Minibinder design against a Sphingobium Mor transcription activator domain

The starting design was a helical minibinder of 65 residues, modelled with its second and third helices against the target, a Mor transcription activator domain-containing protein from Sphingobium. The target sequence may represent only one domain of that protein. All structures and binding effects described here were computed, and none was measured.

Target sequence: MRGPGSYHGSDIFQAVADVIGVEATEKLCRALGGTRLYVPATIGAHHPIAVAVGPESAAKIADHFHRTVLALPKGLSRRERVLELRRTTEMTVQEIALATDYTEAGVYKILAEERGGQLDLFNTRIR

Starting binder sequence: MSPAERQLRRAMREGPVDDWADAESRLYNELVAQGYSQGEINRQIDEFQRLLAIALAEYARRAAQ

Modelled complex:
């Protein structure tokens, strides 16, 4: 589905990632996500988009999305990425650590800190 | 003076030629904040792009002299 104007929130990350790749889209979301972002016809080197993703990716964004408003999701921190991967995938701690640039010990620490404010999922139900 | 012309003149006064196009984003945000309709916004963006093309052509002519 393609049209001028705003993209749907759930589709926005992927639409941008199809143009500039996932890594650059994550950078864009970290820098400018959580706000409505107007894409002009030409993006100069000092425009916040170009500062966030570099001039080559910024030019691709302008070429594809000019005169639209992107409602980018707020970017996830490395810690939040660990938690998201644990919740939504079957990745091991080792795989999560590699994907997020943490050590395995760092990933375990993050998961333990998050668990401290939630029900203990390791308890066996006694009924 | 139209909002489009005002924003372009500001960019030309405040920054290098390579940054003039960036004023389109400021124009858009200003018009939204002031409650312009999408049709009015589109006309102002069209005017901005036309004025920018003229300004860039003039800049190039002066640089060639």
């Amino acid at each position: 589905m393609r049209g001028p104007g705003s993209y749907h929130g759930s589709d926005i990350f992927q639409a941008v990632a199809d143009v500039i790749g996932v890594e650059a889209t994550e950078k864009l979301c970290r820098a400018l996500g959580g706000t409505r972002l107007y894409v002009p016809a030409t993006i100069g080197a000092h425009h916040p988009i170009a500062v966030a993703v570099g001039p080559e990716s910024a030019a691709k964004i302008a070429d594809h999305f000019h005169r639209t408003v992107l409602a980018l999701p707020k970017g996830l921190s490395r810690r939040e990425r660990v938690l998201e991967l644990r919740r939504t995938t079957e990745m091991t701690v080792q795989e999560i650590a590699l994907a997020t640039d943490y050590t395995e010990a760092g990933v375990y620490k993050i998961l333990a800190e998050e668990r401290g404010g939630q029900l203990d999922l390791f308890n066996t139900r006694i009924r | 003076m139209s909002p489009a012309e005002r924003q372009l003149r500001r960019a030309m006064r405040e920054g290098p030629v390579d940054d003039w196009a960036d004023a389109e984003s400021r124009l858009y945000n200003e018009l939204v904040a002031q409650g312009y309709s999408q049709g009015e916004i589109n006309r102002q963006i069209d005017e901005f792009q036309r004025l920018l093309a003229i300004a860039l052509a003039e800049y190039a002519r002066r640089a060639a002299q």

Helix 2 of the binder lay along a target loop running from Pro40 to His47 and reached the strand residues Tyr38 and Val69. Its contacts came from Asp19, Ala21, Asp22, Glu24, Ser25 and Tyr28. On binder helix 3, Ile45 packed against the target's Arg67, another strand residue, and Asp46 formed a salt bridge with the same arginine. A script chose the substitutions, all of them in the binder. Each variant was built on the incumbent, meaning the best design up to that point, and compared with it.

Variant 1. Y28H put histidine in place of a helix 2 tyrosine that had packed against the target's Tyr38 and Val69. The calculation strongly disfavored it, and the starting design remained the incumbent. No reliable binding arrangement emerged, so the histidine's contacts could not be described. Histidine is smaller and more polar than tyrosine, and it probably made a poorer cover for the aromatic and aliphatic surface offered by those two strand residues.

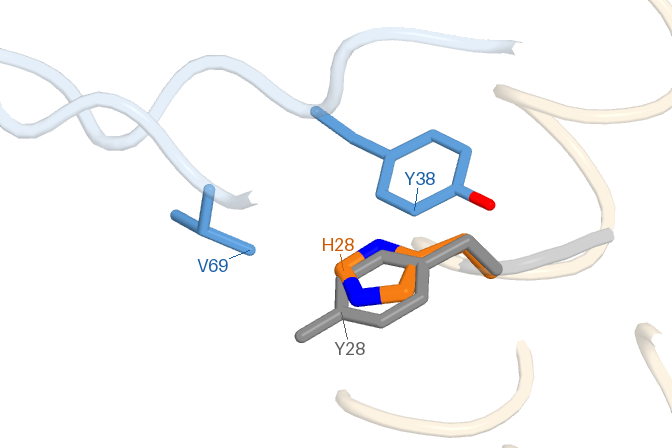
Y28H is shown beside target Tyr38 and Val69, with the old side chain in gray, the new one in orange and the target's residues in blue. Only one of the repeated predictions is pictured each time, with dashes for its possible hydrogen bonds; the text follows the consensus of the predictions, so the two can differ.

Variant 2. D22I+E24Q altered two acidic residues on helix 2. Asp22 had hydrogen-bonded to the backbone of target Gly44 and His47 and packed against His47. Glu24 had hydrogen-bonded to target Tyr38 and the Ala41 backbone while resting on Tyr38 and Pro40. The pair was far inferior by the score and was dropped. The binder could not be placed with confidence. An isoleucine side chain cannot form hydrogen bonds, and glutamine turns one of glutamate's acceptors into a donor, so either substitution could have upset these polar contacts.

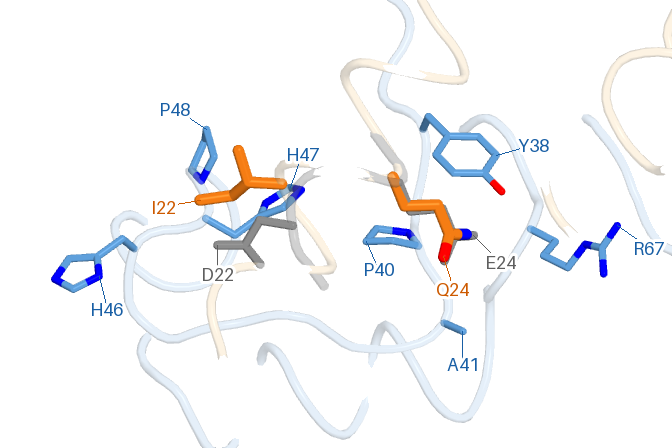
D22I+E24Q is shown with target Tyr38, Pro40, Ala41, His46 and His47.

Variant 3. D22G removed the side chain of binder Asp22, which had reached the target loop at Gly44 and His47. This was predicted to destabilize the complex severely, and the incumbent stood. The model gave no dependable docking. Glycine offers no side chain for hydrogen bonding or packing, and its flexibility tends to weaken helices, so the loss may have involved both the contact and the helix presenting it.

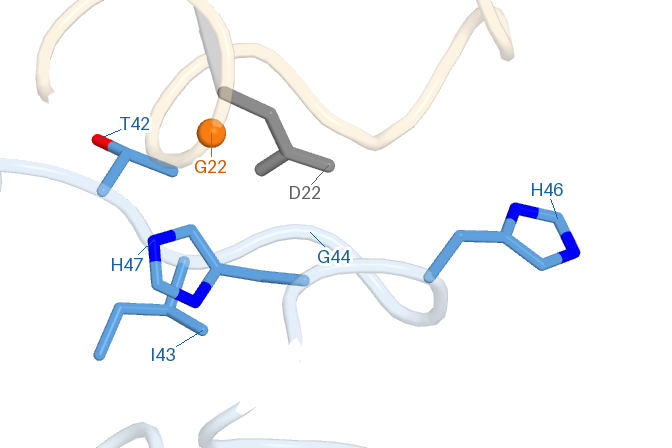
D22G is shown against the target loop, including Thr42, Gly44, His46 and His47.

Variant 4. A21N+Y28D introduced polar residues at two packing positions of helix 2, where Ala21 had rested on target Thr42 and Tyr28 on target Tyr38 and Val69. The combination was predicted to be very harmful and was not kept. Its position on the target was uncertain. A short, charged aspartate seemed a poor replacement for an aromatic ring, in line with the result for histidine, but the asparagine could also have contributed.

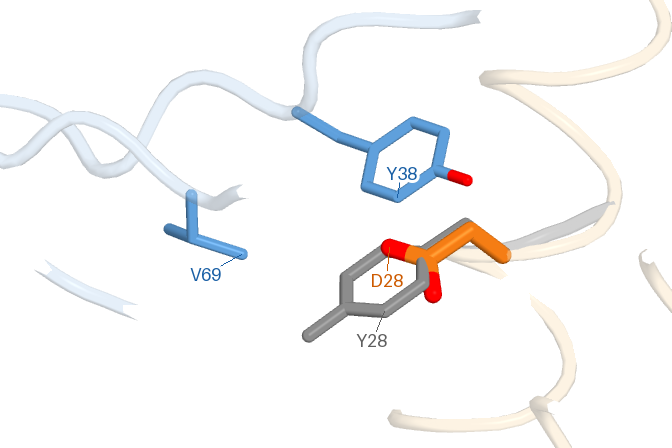
Y28D, one of the two substitutions, is shown with target Tyr38 and Val69.

Variant 5. S25L exchanged a small helix 2 serine, hydrogen-bonded to target His47, for leucine. By the score, the variant was far inferior to the starting design, which stayed in place. No trustworthy model of the complex was obtained. Leucine lacks the hydroxyl and takes up much more room, so a lost hydrogen bond, crowding against the target or both could have been responsible.

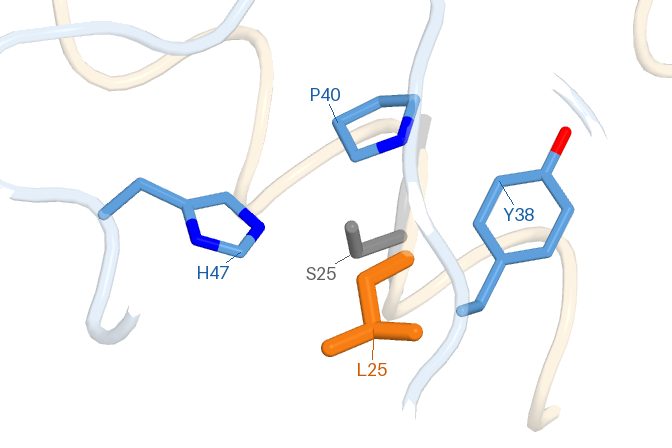
S25L is shown among target Tyr38, Pro40 and His47.

Variant 6. D22N+Q49L combined a substitution on helix 2 with one on helix 3. Asp22 had bonded to the backbone of target Gly44 and His47, whereas Gln49 had only grazed target Ala41 and Arg67. The calculation strongly favored the pair, which became the new incumbent. Asn22 kept the hydrogen bond to Gly44 and lost the one to His47, but packed against both residues. Leu49 made the same marginal contacts as the glutamine. Nearby, binder Asp19 gained hydrogen bonds to the backbone of target Ala45 and His46. Asparagine retains the size of aspartate and a capacity for hydrogen bonding without the charge, which may have let this end of the helix settle more closely against the loop. Neither substitution was tested alone, however, so the gain belonged to the pair.

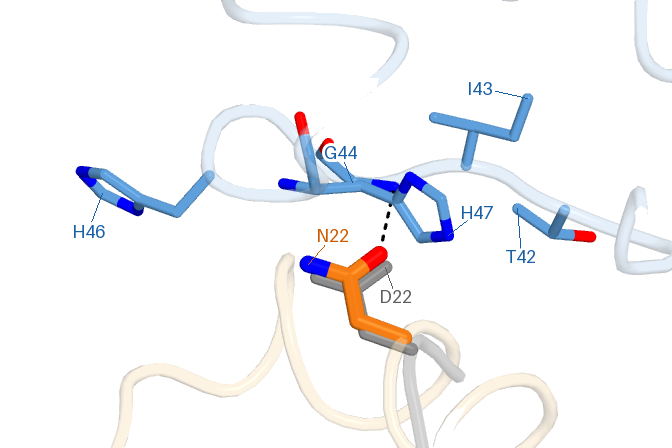
D22N, which accompanied Q49L, is shown with target Thr42, Gly44, His46 and His47.

Variant 7. S25E placed glutamate at the binder position whose serine had hydrogen-bonded to target His47. A large destabilization of the complex was predicted, leaving D22N+Q49L as the incumbent. The variant had no well-defined placement. Glutamate can in principle accept a hydrogen bond from histidine, so polarity alone was evidently insufficient. Taken with the leucine result, this suggested that the position had little room for a larger side chain.

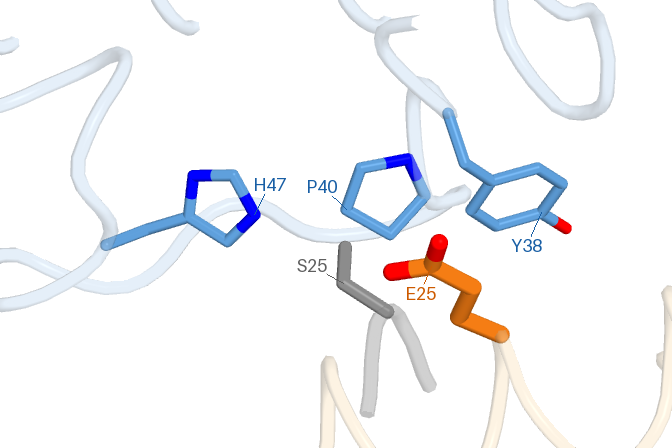
S25E is shown near target Tyr38, Pro40 and His47.

Variant 8. Q38K added a positive charge on helix 3, at a binder glutamine that had made no consistent contact with the target. It was heavily disfavored by the calculation and was discarded. The model no longer located the binder reliably, an outcome that the contacts did not explain. A position without a steady partner was therefore not necessarily free to change.

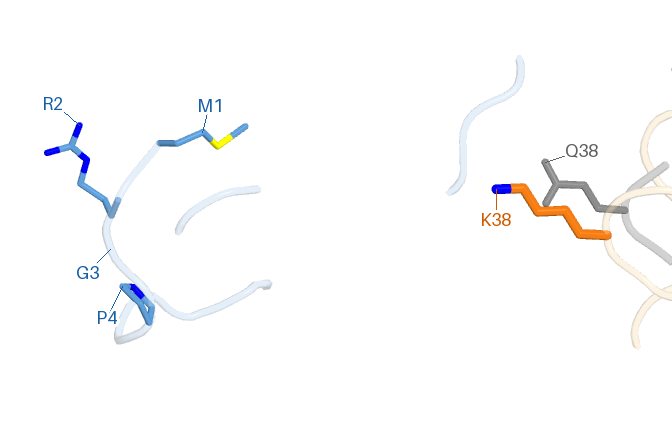
Q38K is shown with the target's N-terminal residues Met1, Arg2, Gly3 and Pro4.

Variant 9. D19S+E24N shortened two side chains on helix 2. In the incumbent, Asp19 had hydrogen-bonded to and packed against target His46, and had also bonded to the backbone of Ala45 and His46. Glu24 had engaged target Tyr38, Pro40 and Ala41. The variant proved far inferior by the score, and the incumbent was retained. No convincing bound arrangement was found. Both replacements were still polar, but they lacked the charge and reach of the originals and may have fallen short of their partners. Their separate effects could not be distinguished.

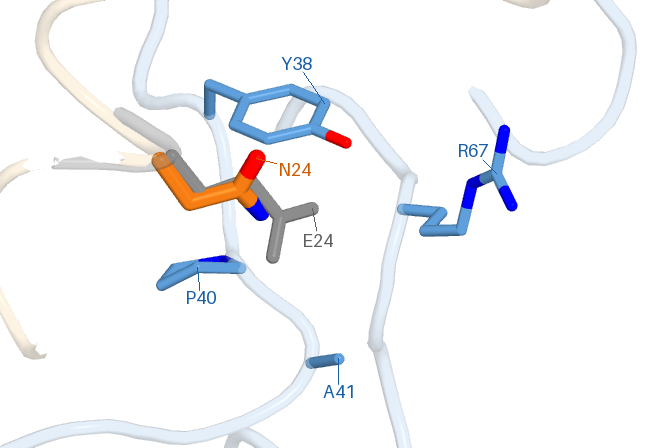
E24N, made together with D19S, is shown with target Tyr38, Pro40, Ala41 and Arg67.

Variant 10. S25D+Q38P replaced the binder serine bonded to target His47 and the helix 3 glutamine that had no regular target partner. Together they were predicted to do substantial harm, and neither was carried forward. The docking was again unresolved. Aspartate is charged and somewhat bulkier than serine, while proline can disrupt a helix because it lacks a backbone amide hydrogen. Both positions had already been sensitive to single substitutions, so either could have accounted for the result.

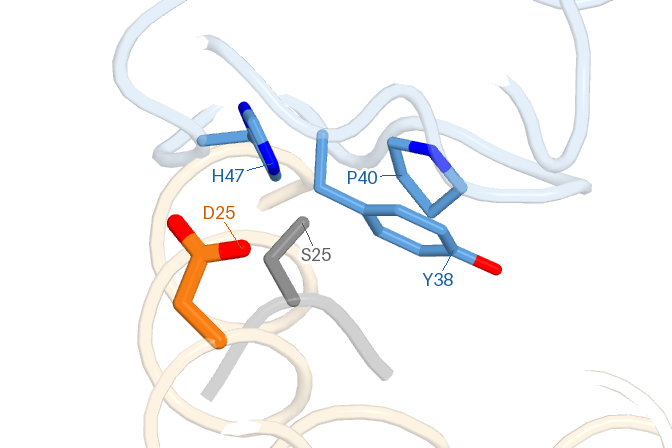
S25D, paired with Q38P, is shown near target Tyr38, Pro40 and His47.

Variant 11. A21L enlarged the helix 2 alanine that had packed against target Thr42. The calculation disfavored this by a wide margin, so the incumbent did not change. The binder's location could not be established with any confidence. Leucine preserved the nonpolar character of the position, which made size the likelier problem: its longer, branched side chain may have held the helix away from the loop.

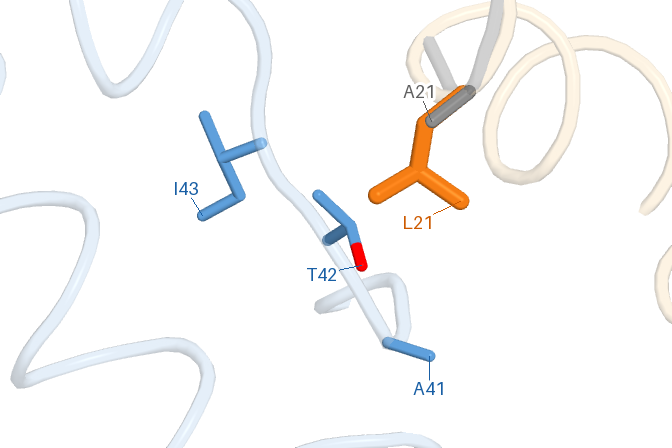
A21L is shown beside target Ala41, Thr42 and Ile43.

Variant 12. A21P put proline at that same binder position, again replacing the alanine in contact with target Thr42. This was predicted to stabilize the complex, and it joined D22N+Q49L in the incumbent. Pro21 still packed against Thr42 and gained no new partner, so the contacts alone did not account for the improvement. Its compact ring may have fitted where leucine could not. Proline is also often accommodated near the beginning of a helix, and it may have stiffened this part of helix 2 in a suitable conformation.

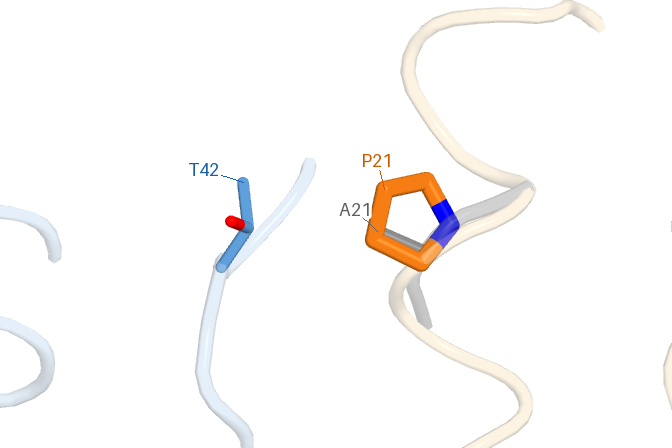
A21P is shown next to target Thr42.

Variant 13. G39A+N42D changed two residues on binder helix 3. Gly39 had no persistent target contact, and Asn42 had only brushed target Arg67. The pair was predicted to be harmless but offered no clear benefit, so the incumbent was kept. Ala39 likewise had no steady partner, while Asp42 formed a hydrogen bond with Arg67 involving the backbone. Neither that bond nor alanine's usual advantage over glycine in a helix translated into a computed gain.

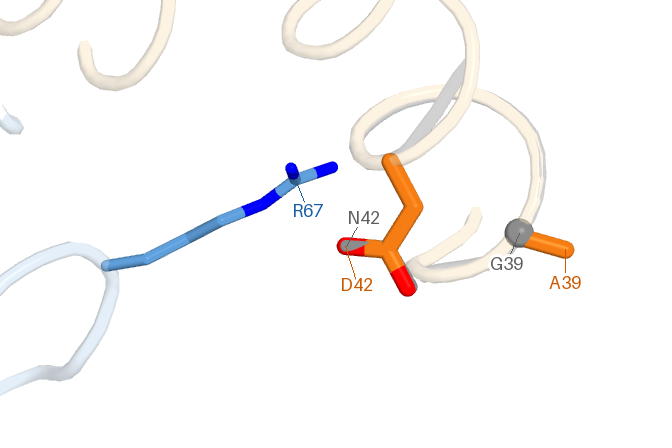
G39A+N42D is shown with target Arg67.

Variant 14. N42D was made alone, replacing the binder asparagine that had lightly touched target Arg67. It was about level with the incumbent by the score and was not adopted. The backbone hydrogen bond with Arg67 appeared again, with no salt bridge from the new aspartate. The arginine was already paired with binder Asp46 in the incumbent, which may have left little for a second acid to add. The similar outcome with and without G39A suggested that the alanine had little effect either.

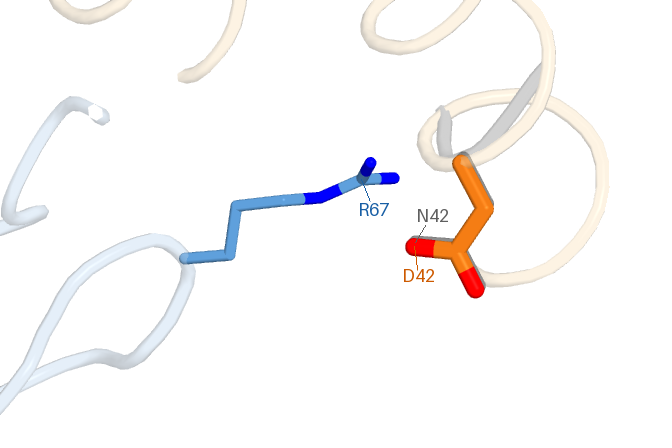
N42D is shown alone beside target Arg67.

Variant 15. S25E was tried again, this time on the incumbent containing Pro21, replacing the serine hydrogen-bonded to target His47. Once more it was predicted to destabilize the complex greatly, and it was set aside. No credible docking resulted. The proline had not made glutamate acceptable, which supported the inference that this part of the interface suited a small, neutral hydrogen-bonding residue.

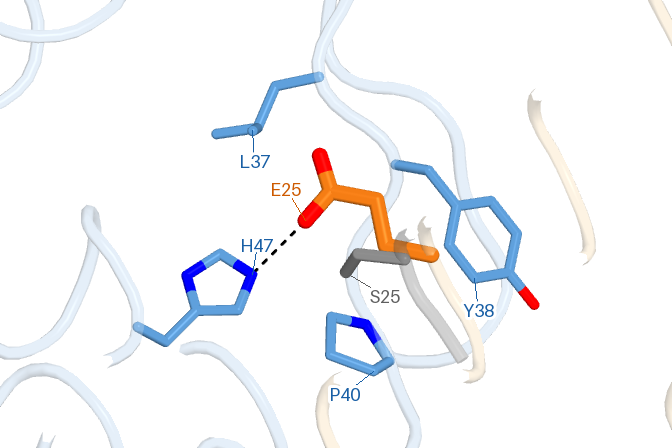
S25E is shown with target Leu37, Tyr38, Pro40 and His47.

Variant 16. N29M+N42D replaced binder Asn29, a helix 2 residue with no sustained target contact, and binder Asn42, at the edge of target Arg67. The calculation neither favored nor disfavored the pair appreciably, and the incumbent held. Met29 found no steady partner, and Asp42 repeated its backbone hydrogen bond with Arg67. The methionine's extra nonpolar surface probably added little because it did not settle against the target.

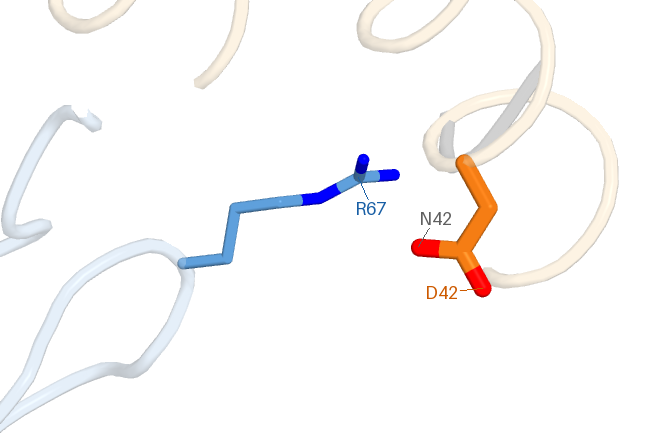
N42D, made together with N29M, is shown with target Arg67.

The best design overall was variant 12, carrying A21P+D22N+Q49L. It was far superior to the starting design by the score, and its interface was predicted with confidence.

Final binder sequence: MSPAERQLRRAMREGPVDDWPNAESRLYNELVAQGYSQGEINRQIDEFLRLLAIALAEYARRAAQ

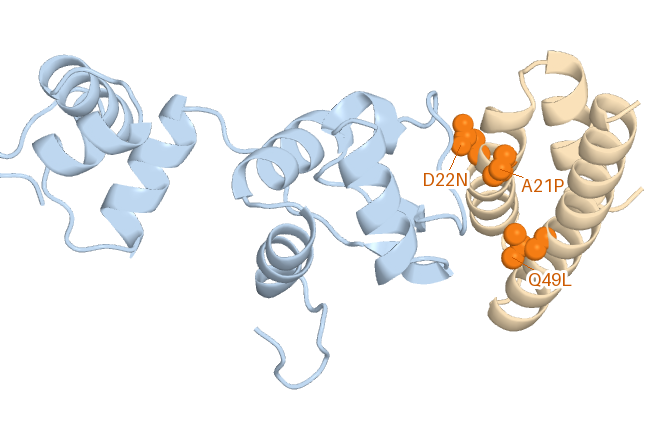
The whole final complex is shown with the target in pale blue, the binder in pale orange and the side chains that differ from the start as orange spheres.

The predictions favored a binder whose helix 2 met the target loop with compact side chains. Binder position 21 did best with proline against target Thr42, and position 25 favored serine, bonded to target His47. At position 22, the favored design had asparagine bonded to the target's Gly44 backbone, although its benefit was seen only together with Leu49. Binder Tyr28 supplied a large aromatic surface for target Tyr38 and Val69.

The acidic binder residues Asp19, at target Ala45 and His46, and Glu24, at target Tyr38, Pro40 and Ala41, also carried the modelled interface, though they were varied only in double substitutions. On helix 3, Ile45 provided nonpolar packing and Asp46 a salt bridge at target Arg67, and neither was varied. The predictions argued against leucine at binder position 21, glycine at 22, larger or charged residues at 25, smaller polar residues at 28 and lysine at 38. An additional acid near target Arg67 was tolerated but brought no predicted improvement in binding.